# Mutating a nanobody against a Knr4/Smi1-like protein

The starting design was a nanobody (VHH) modelled with all three of its CDR loops against a Knr4/Smi1-like domain-containing protein from Gammaproteobacteria. Nothing was measured in the laboratory: the structures and the effects on binding are all a model's predictions.

Target sequence: MAIKLSIGIDYLDVKDVESKYGIIFPSDYIDFLTKYNGIYIGAGSYCTIPFSKVDDGEIDFQEMYGINTINPSFDLLRANEIRNEVVVLDNPFIIGSDPGGNPFFINCEKSDSAVYYWDRTHIHFDNNFDYQETNEEGNIYKLSDSFYKFYDFIMVNVGGDKKTIKEHL

Starting nanobody: EVQLVESGGGLVQPGGSLRLSCAASGFEARWWVTSWVRQAPGKGLEWIGRISIFNGTDYNPSLKSLVTISRDNSKNTLYLQMNSLRAEDTATYYCARQHRKWMVDGYIWGQGTTVTVSS

Computed backbone of the complex, before any changes:
């Protein structure tokens, strides 16, 4: 099994989530939810994105969450039960994770479309971060200016078994 | 020091149940994906399942009906509940803190706890 893309959801279901959290999603993220509603990089596949700001010069991608998933490990709303732990941003919304559980998220404030990464793996000794760690909890980095740019980074950096299947997550 | 210690293994009769524990120290387990993995004698590693930082669980489809993974954040401990045990479930069971990279050598592993299913 390679790369799973989930089943897109109704636009009105996306709007219900926005209303529940009092947020406005970027339009490209809404398009992702209505078309795919989740990604999982399965066994035999990997996704490694070049990213010079972190010590290793790269980050890995595991999954993007979806609304109304069958498997609770992919559930967007459940993932966001902990969104307030991202205390350096005003309106964070967790959208996915790397293999170790480091979150990818957007900041639903002032039409910010950027995607961010919270690298909780180790203490960084440089000033490349966008938000400095607090209490050794890891730095936060801006990955891309928009969700679709991040999505493109994921898809061009998939390795191993590149077969894509559609499977309700 | 970052450490995982499994416990709760032992001898159990076929059809029995067992709950394994994985005590974490040196880090807050709630912020990491943790997997349970087993290795039967003379066999390779078999992935059992994982638990996410928001308590979402994902299981090996062949084991899904037999196992449950949970985490108690107040005790910094993960659990593997196993039911309806069979002789083929005899193995050493490990918990592993997953790394942000795909490389297995970046994982933190426990020493394992042995489960023997026998009459």
């Amino acid at each position: 099994m390679a790369i799973k893309l989930s089943i897109g959801i109704d636009y009105l279901d996306v709007k219900d989530v926005e209303s529940k959290y009092g947020i406005i999603f970027p339009s490209d993220y809404i398009d992702f939810l209505t078309k795919y509603n989740g990604i999982y990089i399965g066994a035999g596949s990997y996704c490694t994105i070049p990213f010079s700001k972190v010590d290793d010069g790269e980050i890995d991608f595991q999954e993007m969450y979806g609304i109304n998933t069958i498997n609770p490990s992919f559930d967007l709303l459940r993932a966001n039960e902990i969104r307030n732990e991202v205390v350096v941003l005003d309106n964070p919304f967790i959208i996915g994770s790397d293999p170790g559980g480091n979150p990818f998220f957007i900041n639903c404030e002032k039409s910010d479309s950027a995607v961010y990464y919270w690298d909780r793996t180790h203490i960084h000794f440089d000033n490349n971060f966008d938000y400095q760690e607090t209490n050794e909890e890891g730095n936060i980095y801006k990955l891309s200016d928009s969700f679709y740019k991040f999505y493109d980074f994921i898809m061009v950096n998939v390795g191993g078994d590149k077969k894509t299947i559609k499977e309700h997550l | 020091e970052v450490q995982l210690v499994e416990s709760g293994g032992g001898l159990v009769q076929p059809g029995g149940s067992l709950r394994l524990s994985c005590a974490a120290s040196g880090f807050e387990a709630r912020w990491w994906v943790t997997s349970w993995v087993r290795q039967a004698p003379g066999k390779g590693l078999e992935w059992i399942g994982r638990i996410s930082i928001f308590n979402g669980t994902d299981y090996n489809p062949s084991l899904k009906s037999l196992v449950t993974i949970s985490r108690d954040n107040s005790k910094n401990t993960l659990y593997l509940q196993m039911n309806s045990l069979r002789a083929e479930d005899t193995a050493t069971y490990y918990c592993a803190r997953q790394h942000r990279k795909w490389m297995v050598d970046g994982y933190i592993w426990g020493q394992g706890t042995t489960v023997t299913v026998s009459s």

Residues are numbered sequentially along each chain, without an antibody numbering scheme. In CDR1, R30 formed a salt bridge with target E85, while W31, W32 and V33 supplied packing. In CDR2, R50 paired with target E63, and I53 and F54 lay against a patch that included the target's helical residues R78, A79 and I82. In CDR3, R100 and K101 met acidic target side chains, and W102 rested among target I41, Y46, D60, Q62 and P99. The nanobody's V33, Q98 and H99 also hydrogen-bonded to the backbone of a target loop at P99 and G100.

## Trial 1: V33S

V33 in CDR1 packed against target G100 and shared a main-chain hydrogen bond with it. With serine there, the model found the nanobody far less likely to bind, and the starting design remained the current lead. The variant could not be placed reliably. Serine retains the backbone groups, so the loss probably came from removing valine's branched, nonpolar side chain.

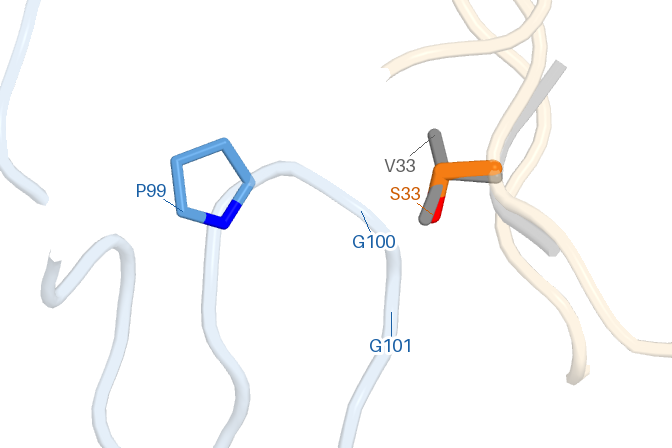
V33S beside target P99, G100 and G101, with the old side chain gray, the new one orange and the target's residues blue. The close-ups each come from a single predicted structure, whose polar contacts are dashed; a bond that most other predictions lack is treated as absent in the text.

## Trial 2: W32D

Aspartate replaced W32, the CDR1 tryptophan resting on target T121. Predicted binding became much less likely, and the mutation was dropped. No dependable arrangement of the complex emerged, but a short carboxylate would plausibly cover threonine poorly compared with a broad indole ring.

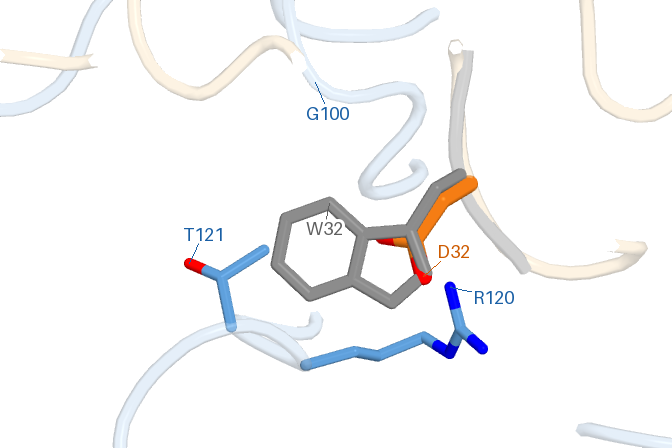
W32D with target G100, R120 and T121.

## Trial 3: W31D

The neighbouring W31, which lay against target I82, E85, W118 and R120, was changed to aspartate. By the model, this variant was far less likely to bind than the current lead. Its contacts were uncertain. The mutation presumably gave up extensive packing while bringing a negative charge close to target E85.

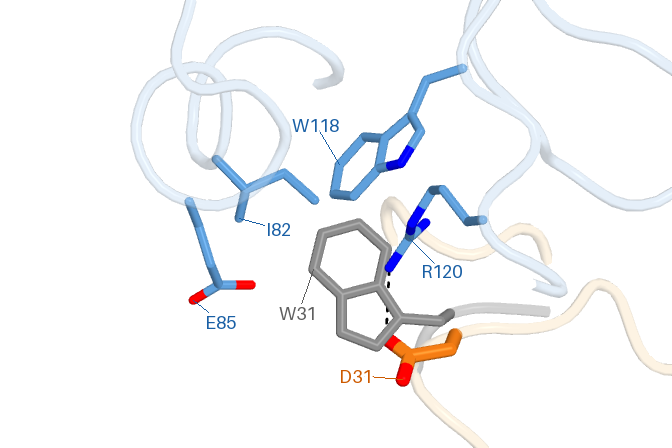
W31D among target I82, E85, W118 and R120.

## Trial 4: V33A

V33A trimmed the valine over target G100 to a single methyl side chain. The modelled chance of binding fell sharply, leaving no trustworthy pose. Since alanine and serine both fared badly, lost bulk seemed a better explanation than added polarity. Glycine has no side chain, so its partner must supply the volume for close packing.

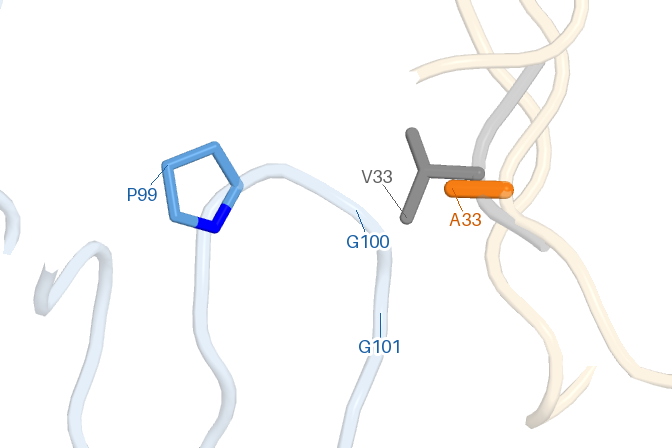
V33A next to target P99, G100 and G101.

## Trial 5: R50Q

Glutamine took the place of R50 in CDR2, the salt-bridge partner of target E63. The model judged the result much less likely to bind and could not settle on its position. Glutamine can form hydrogen bonds, but it is shorter than arginine and neutral, so it probably could not replace the charge pair.

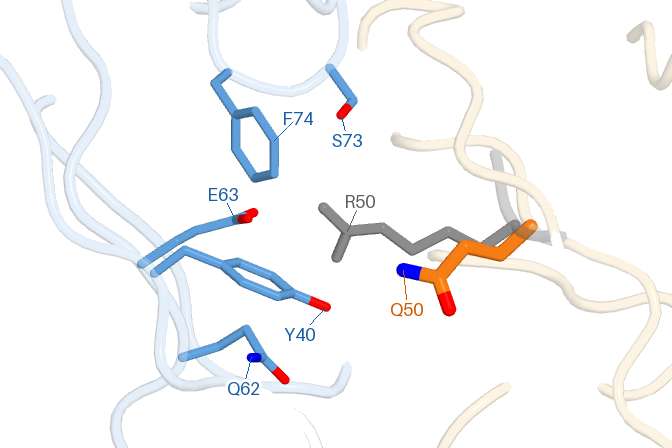
R50Q with target Y40, Q62, E63, S73 and F74.

## Trial 6: W31Y

W31Y put a different aromatic ring where tryptophan had touched target I82, E85, W118 and R120. Binding was less likely in the model, though the drop was smaller than with aspartate. The tyrosine's contacts could not be assigned with confidence. An aromatic ring alone was apparently insufficient, perhaps because this patch suited the shape of the indole.

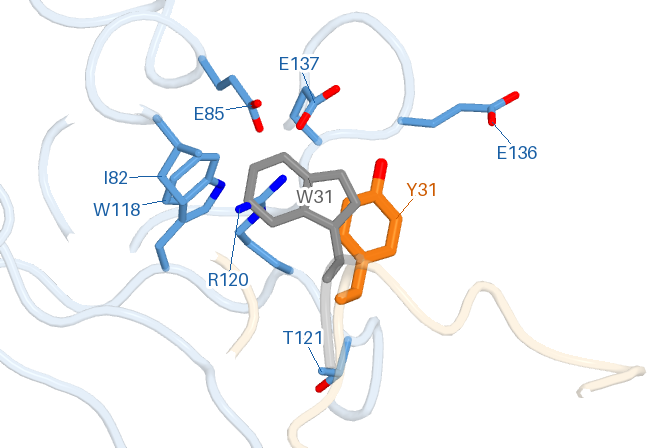
W31Y with nearby target residues, including I82, E85, W118 and R120.

## Trial 7: W31S

Serine was next substituted for W31, removing the ring that spanned target I82, E85, W118 and R120. The model rated this design less likely to bind than the current lead and gave it no reliable placement. Small, neutral serine cost less than aspartate, suggesting that negative charge carried a penalty beyond the lost packing.

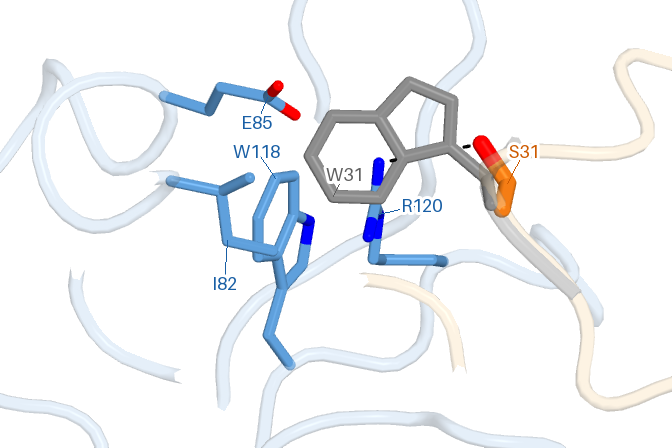
W31S beside target I82, E85, W118 and R120.

## Trial 8: R50Y

R50Y exchanged the arginine paired with target E63 for tyrosine. The outcome was a design far less likely to bind, according to the model, with its orientation unresolved. Neither a polar amide nor a bulky ring had substituted for arginine, which pointed to positive charge and reach as the useful properties.

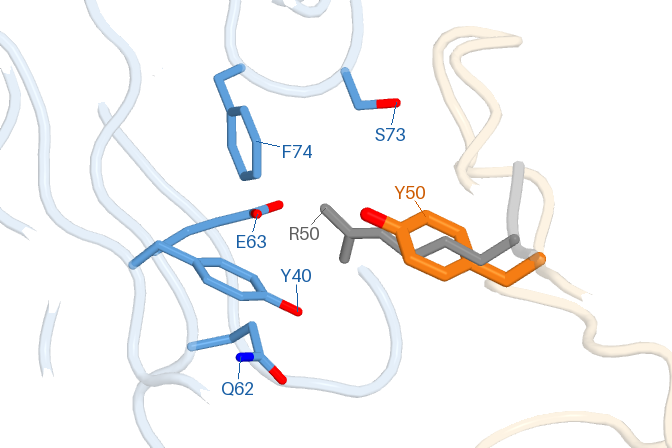
R50Y among target Y40, Q62, E63, S73 and F74.

## Trial 9: F54E

F54 in CDR2, nestled against target Y65, S73, R78 and A79, was mutated to glutamate. The predicted likelihood of binding dropped steeply, and no convincing complex was obtained. Although target R78 offered a possible salt bridge, the site seemed to need a ring's flat, nonpolar surface. Burying a carboxylate also means stripping away tightly held water.

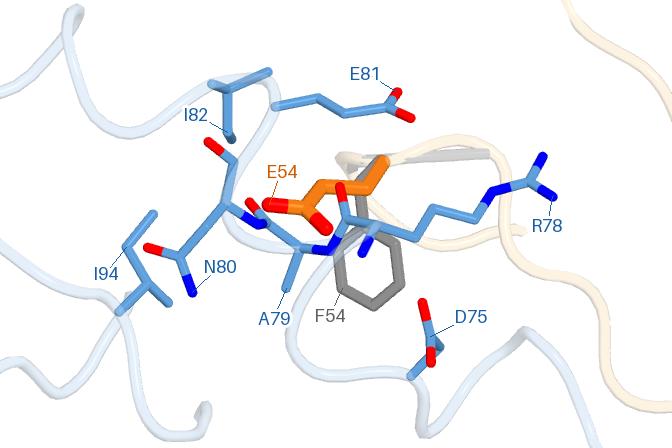
F54E laid onto the current lead's pose, near target D75, R78, A79 and I82.

## Trial 10: G56P

Proline was introduced at G56, a CDR2 residue that only grazed target P72, S73 and R78. The model made binding far less likely and offered no firm pose. So little direct contact hardly explained the loss. Glycine permits backbone angles that proline's ring forbids, so the mutation may have distorted the loop.

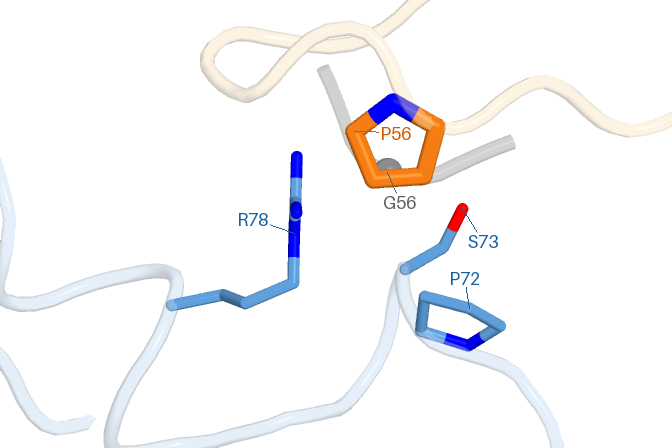
G56P beside target P72, S73 and R78.

## Trial 11: G56Q

G56Q added a flexible, polar side chain to the same glycine at the edge of target P72, S73 and R78. This variant was predicted to be less likely to bind, although it suffered less than the proline variant. Its placement remained doubtful. Both results fitted a turn that needed glycine's backbone freedom or had little spare room.

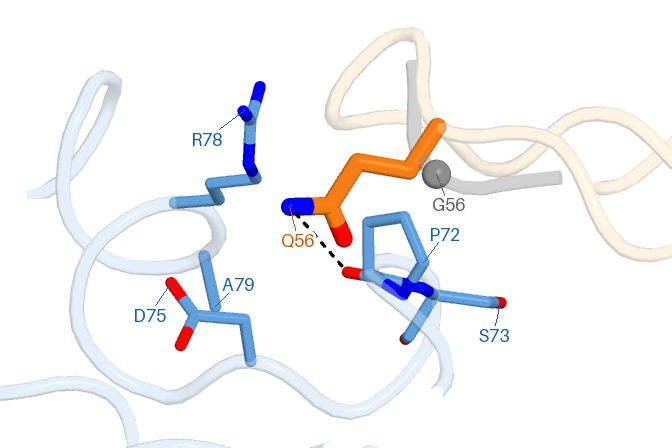
G56Q with target P72, S73, D75, R78 and A79.

## Trial 12: D58R

D58 in CDR2 hydrogen-bonded to target N71, and D58R reversed its charge. Binding became much less likely by the model, so the starting design was still the current lead. No new contacts could be trusted. Arginine may have lost the hydrogen bond without fitting the surrounding surface, and its charge may have been unwelcome near target K4.

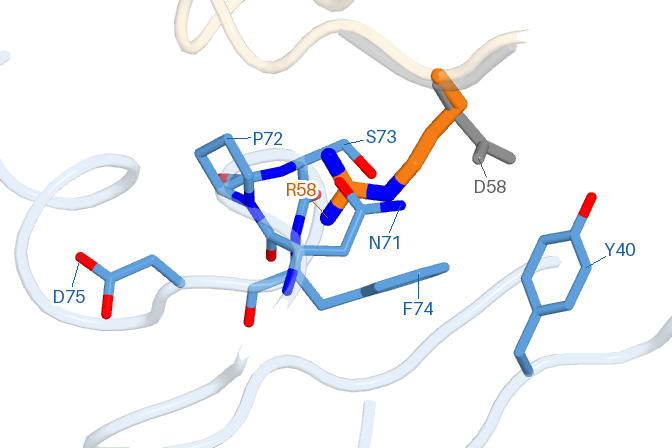
D58R laid onto the current lead's pose, near target Y40, N71, S73 and F74.

## Trial 13: F54D

Aspartate replaced the F54 ring that sat against target Y65, S73, R78 and A79. Like the glutamate variant, this one was far less likely to bind in the model and lacked a well-defined pose. Two acids of different length had now fared alike, implicating the exchange of aromatic packing for charge.

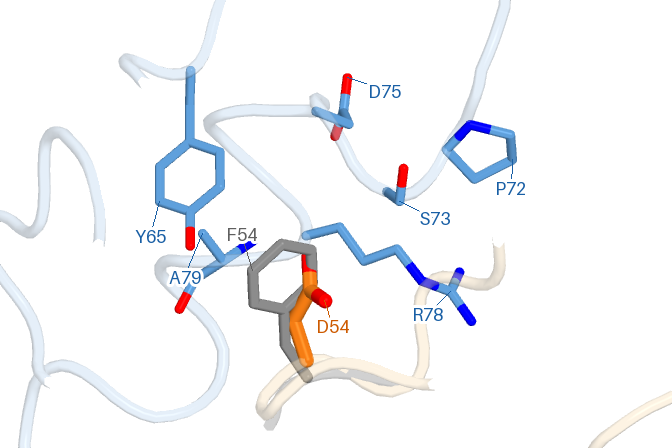
F54D with target residues including Y65, S73, R78 and A79.

## Trial 14: R100T

R100T shortened a well-connected CDR3 residue. The arginine formed salt bridges with target D56 and D119, hydrogen-bonded to the backbone of target E58, and both packed against and hydrogen-bonded to target T121. The model found the variant more likely to bind, and it became the current lead.

T100 packed against target D98 and T121, while the nanobody's D58 gained packing against target N71. The contacts alone did not explain why giving up salt bridges helped. Possibly the compact, branched threonine steadied the loop and avoided the cost of immobilizing and desolvating a long, charged side chain.

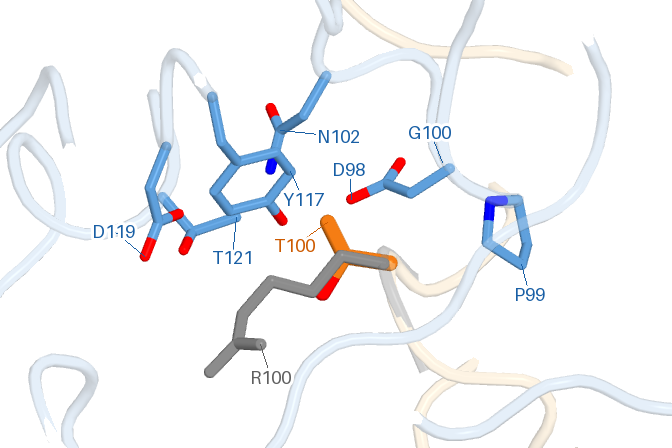
R100T with target residues including D98, P99, D119 and T121.

## Trial 15: D58Y

With R100T in place, D58 was changed to tyrosine. The aspartate had packed against and hydrogen-bonded to target N71, and made a backbone hydrogen bond to target S73. Predicted binding became more likely, making R100T/D58Y the current lead.

Y58 lay against target Y40, N71 and F74 and hydrogen-bonded to target K4. Bonding to target S73 also shifted: the nanobody's G56 and T57 lost their earlier backbone hydrogen bonds to it, T57 formed one joining the two main chains, and R50 added a hydrogen bond. Tyrosine probably suited this aromatic patch better than aspartate or arginine because it combined a ring for packing with an uncharged polar tip.

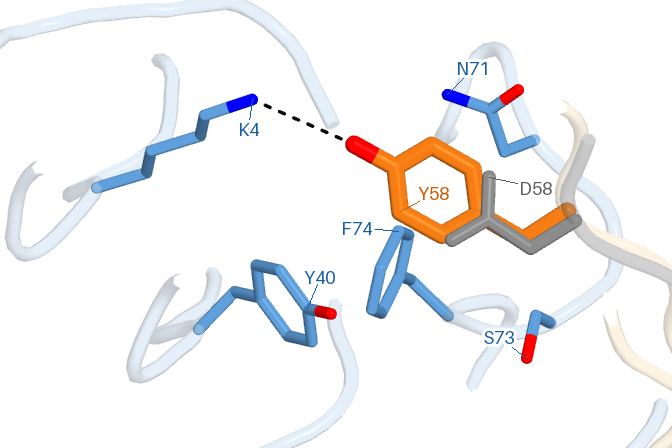
D58Y among target K4, Y40, N71, S73 and F74.

## Trial 16: F54R

In the R100T/D58Y design, arginine replaced F54, which still contacted target Y65, S73, R78 and A79. The modelled likelihood of binding fell far below that of the current lead, and the variant could not be positioned with confidence. Repulsion from target R78 may have contributed, but charges of both signs had done badly, making lost nonpolar packing the likelier common cause.

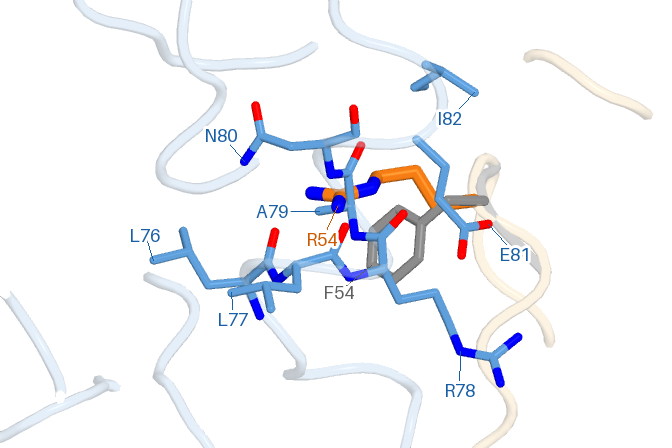
F54R laid onto the current lead's pose, near target L77, R78, A79 and I82.

## Trial 17: W32R

W32R placed arginine where the current lead's tryptophan leaned on target T121. The design was less likely to bind, by the model, and the mutation was not kept. R32 still touched target T121. Elsewhere, the nanobody's W31 gained packing against target I82, and its K101 lost a salt bridge with target D56. Arginine's long side chain may have replaced part of the indole surface, as aspartate apparently could not in the starting design.

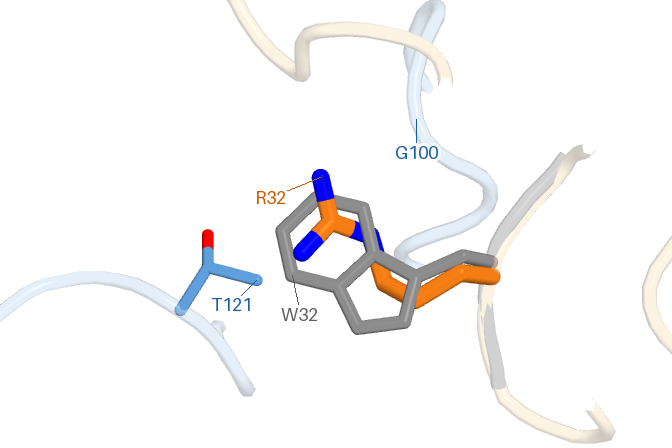
W32R beside target G100 and T121.

## What the target wants from a binder

The best design carried R100T/D58Y. By the model, it was far more likely to bind than the starting nanobody, and its interface was predicted with confidence.

Final nanobody: EVQLVESGGGLVQPGGSLRLSCAASGFEARWWVTSWVRQAPGKGLEWIGRISIFNGTYYNPSLKSLVTISRDNSKNTLYLQMNSLRAEDTATYYCARQHTKWMVDGYIWGQGTTVTVSS

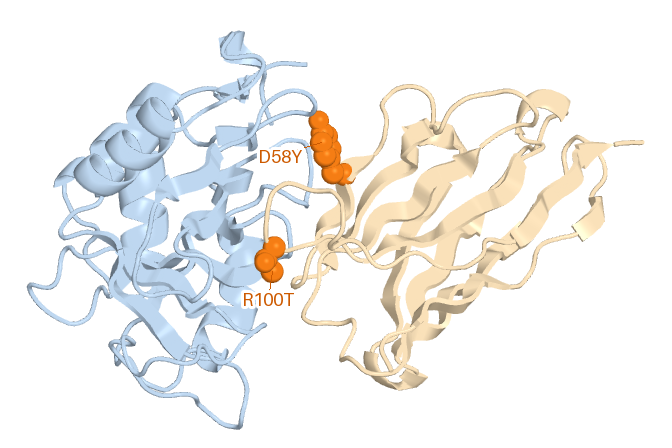
The whole final complex, with the target pale blue, the nanobody pale orange and the side chains changed by R100T/D58Y as orange spheres.

The predictions favored a binder with well-fitted packing side chains: W31 against target E85 and R120, W32 on target T121, V33 over target G100, and F54 against target Y65, S73, R78 and A79. They also favored a long, positive side chain at binder position 50 to pair with target E63, and glycine at binder position 56. The gains came from compact T100 against target D98 and T121, and aromatic Y58 against target Y40, N71 and F74. The binder's R30, I53, T57, Q98, H99, K101 and W102 made contacts too, but were never varied.

The predictions argued against shrinking the binder's V33, replacing either CDR1 tryptophan (especially with aspartate), neutralizing R50, putting either charge at position 54, substituting G56, or placing arginine at position 58. Charge was best judged site by site: the modelled salt bridge to target E63 appeared worth keeping, whereas those made by the binder's R100 could be given up.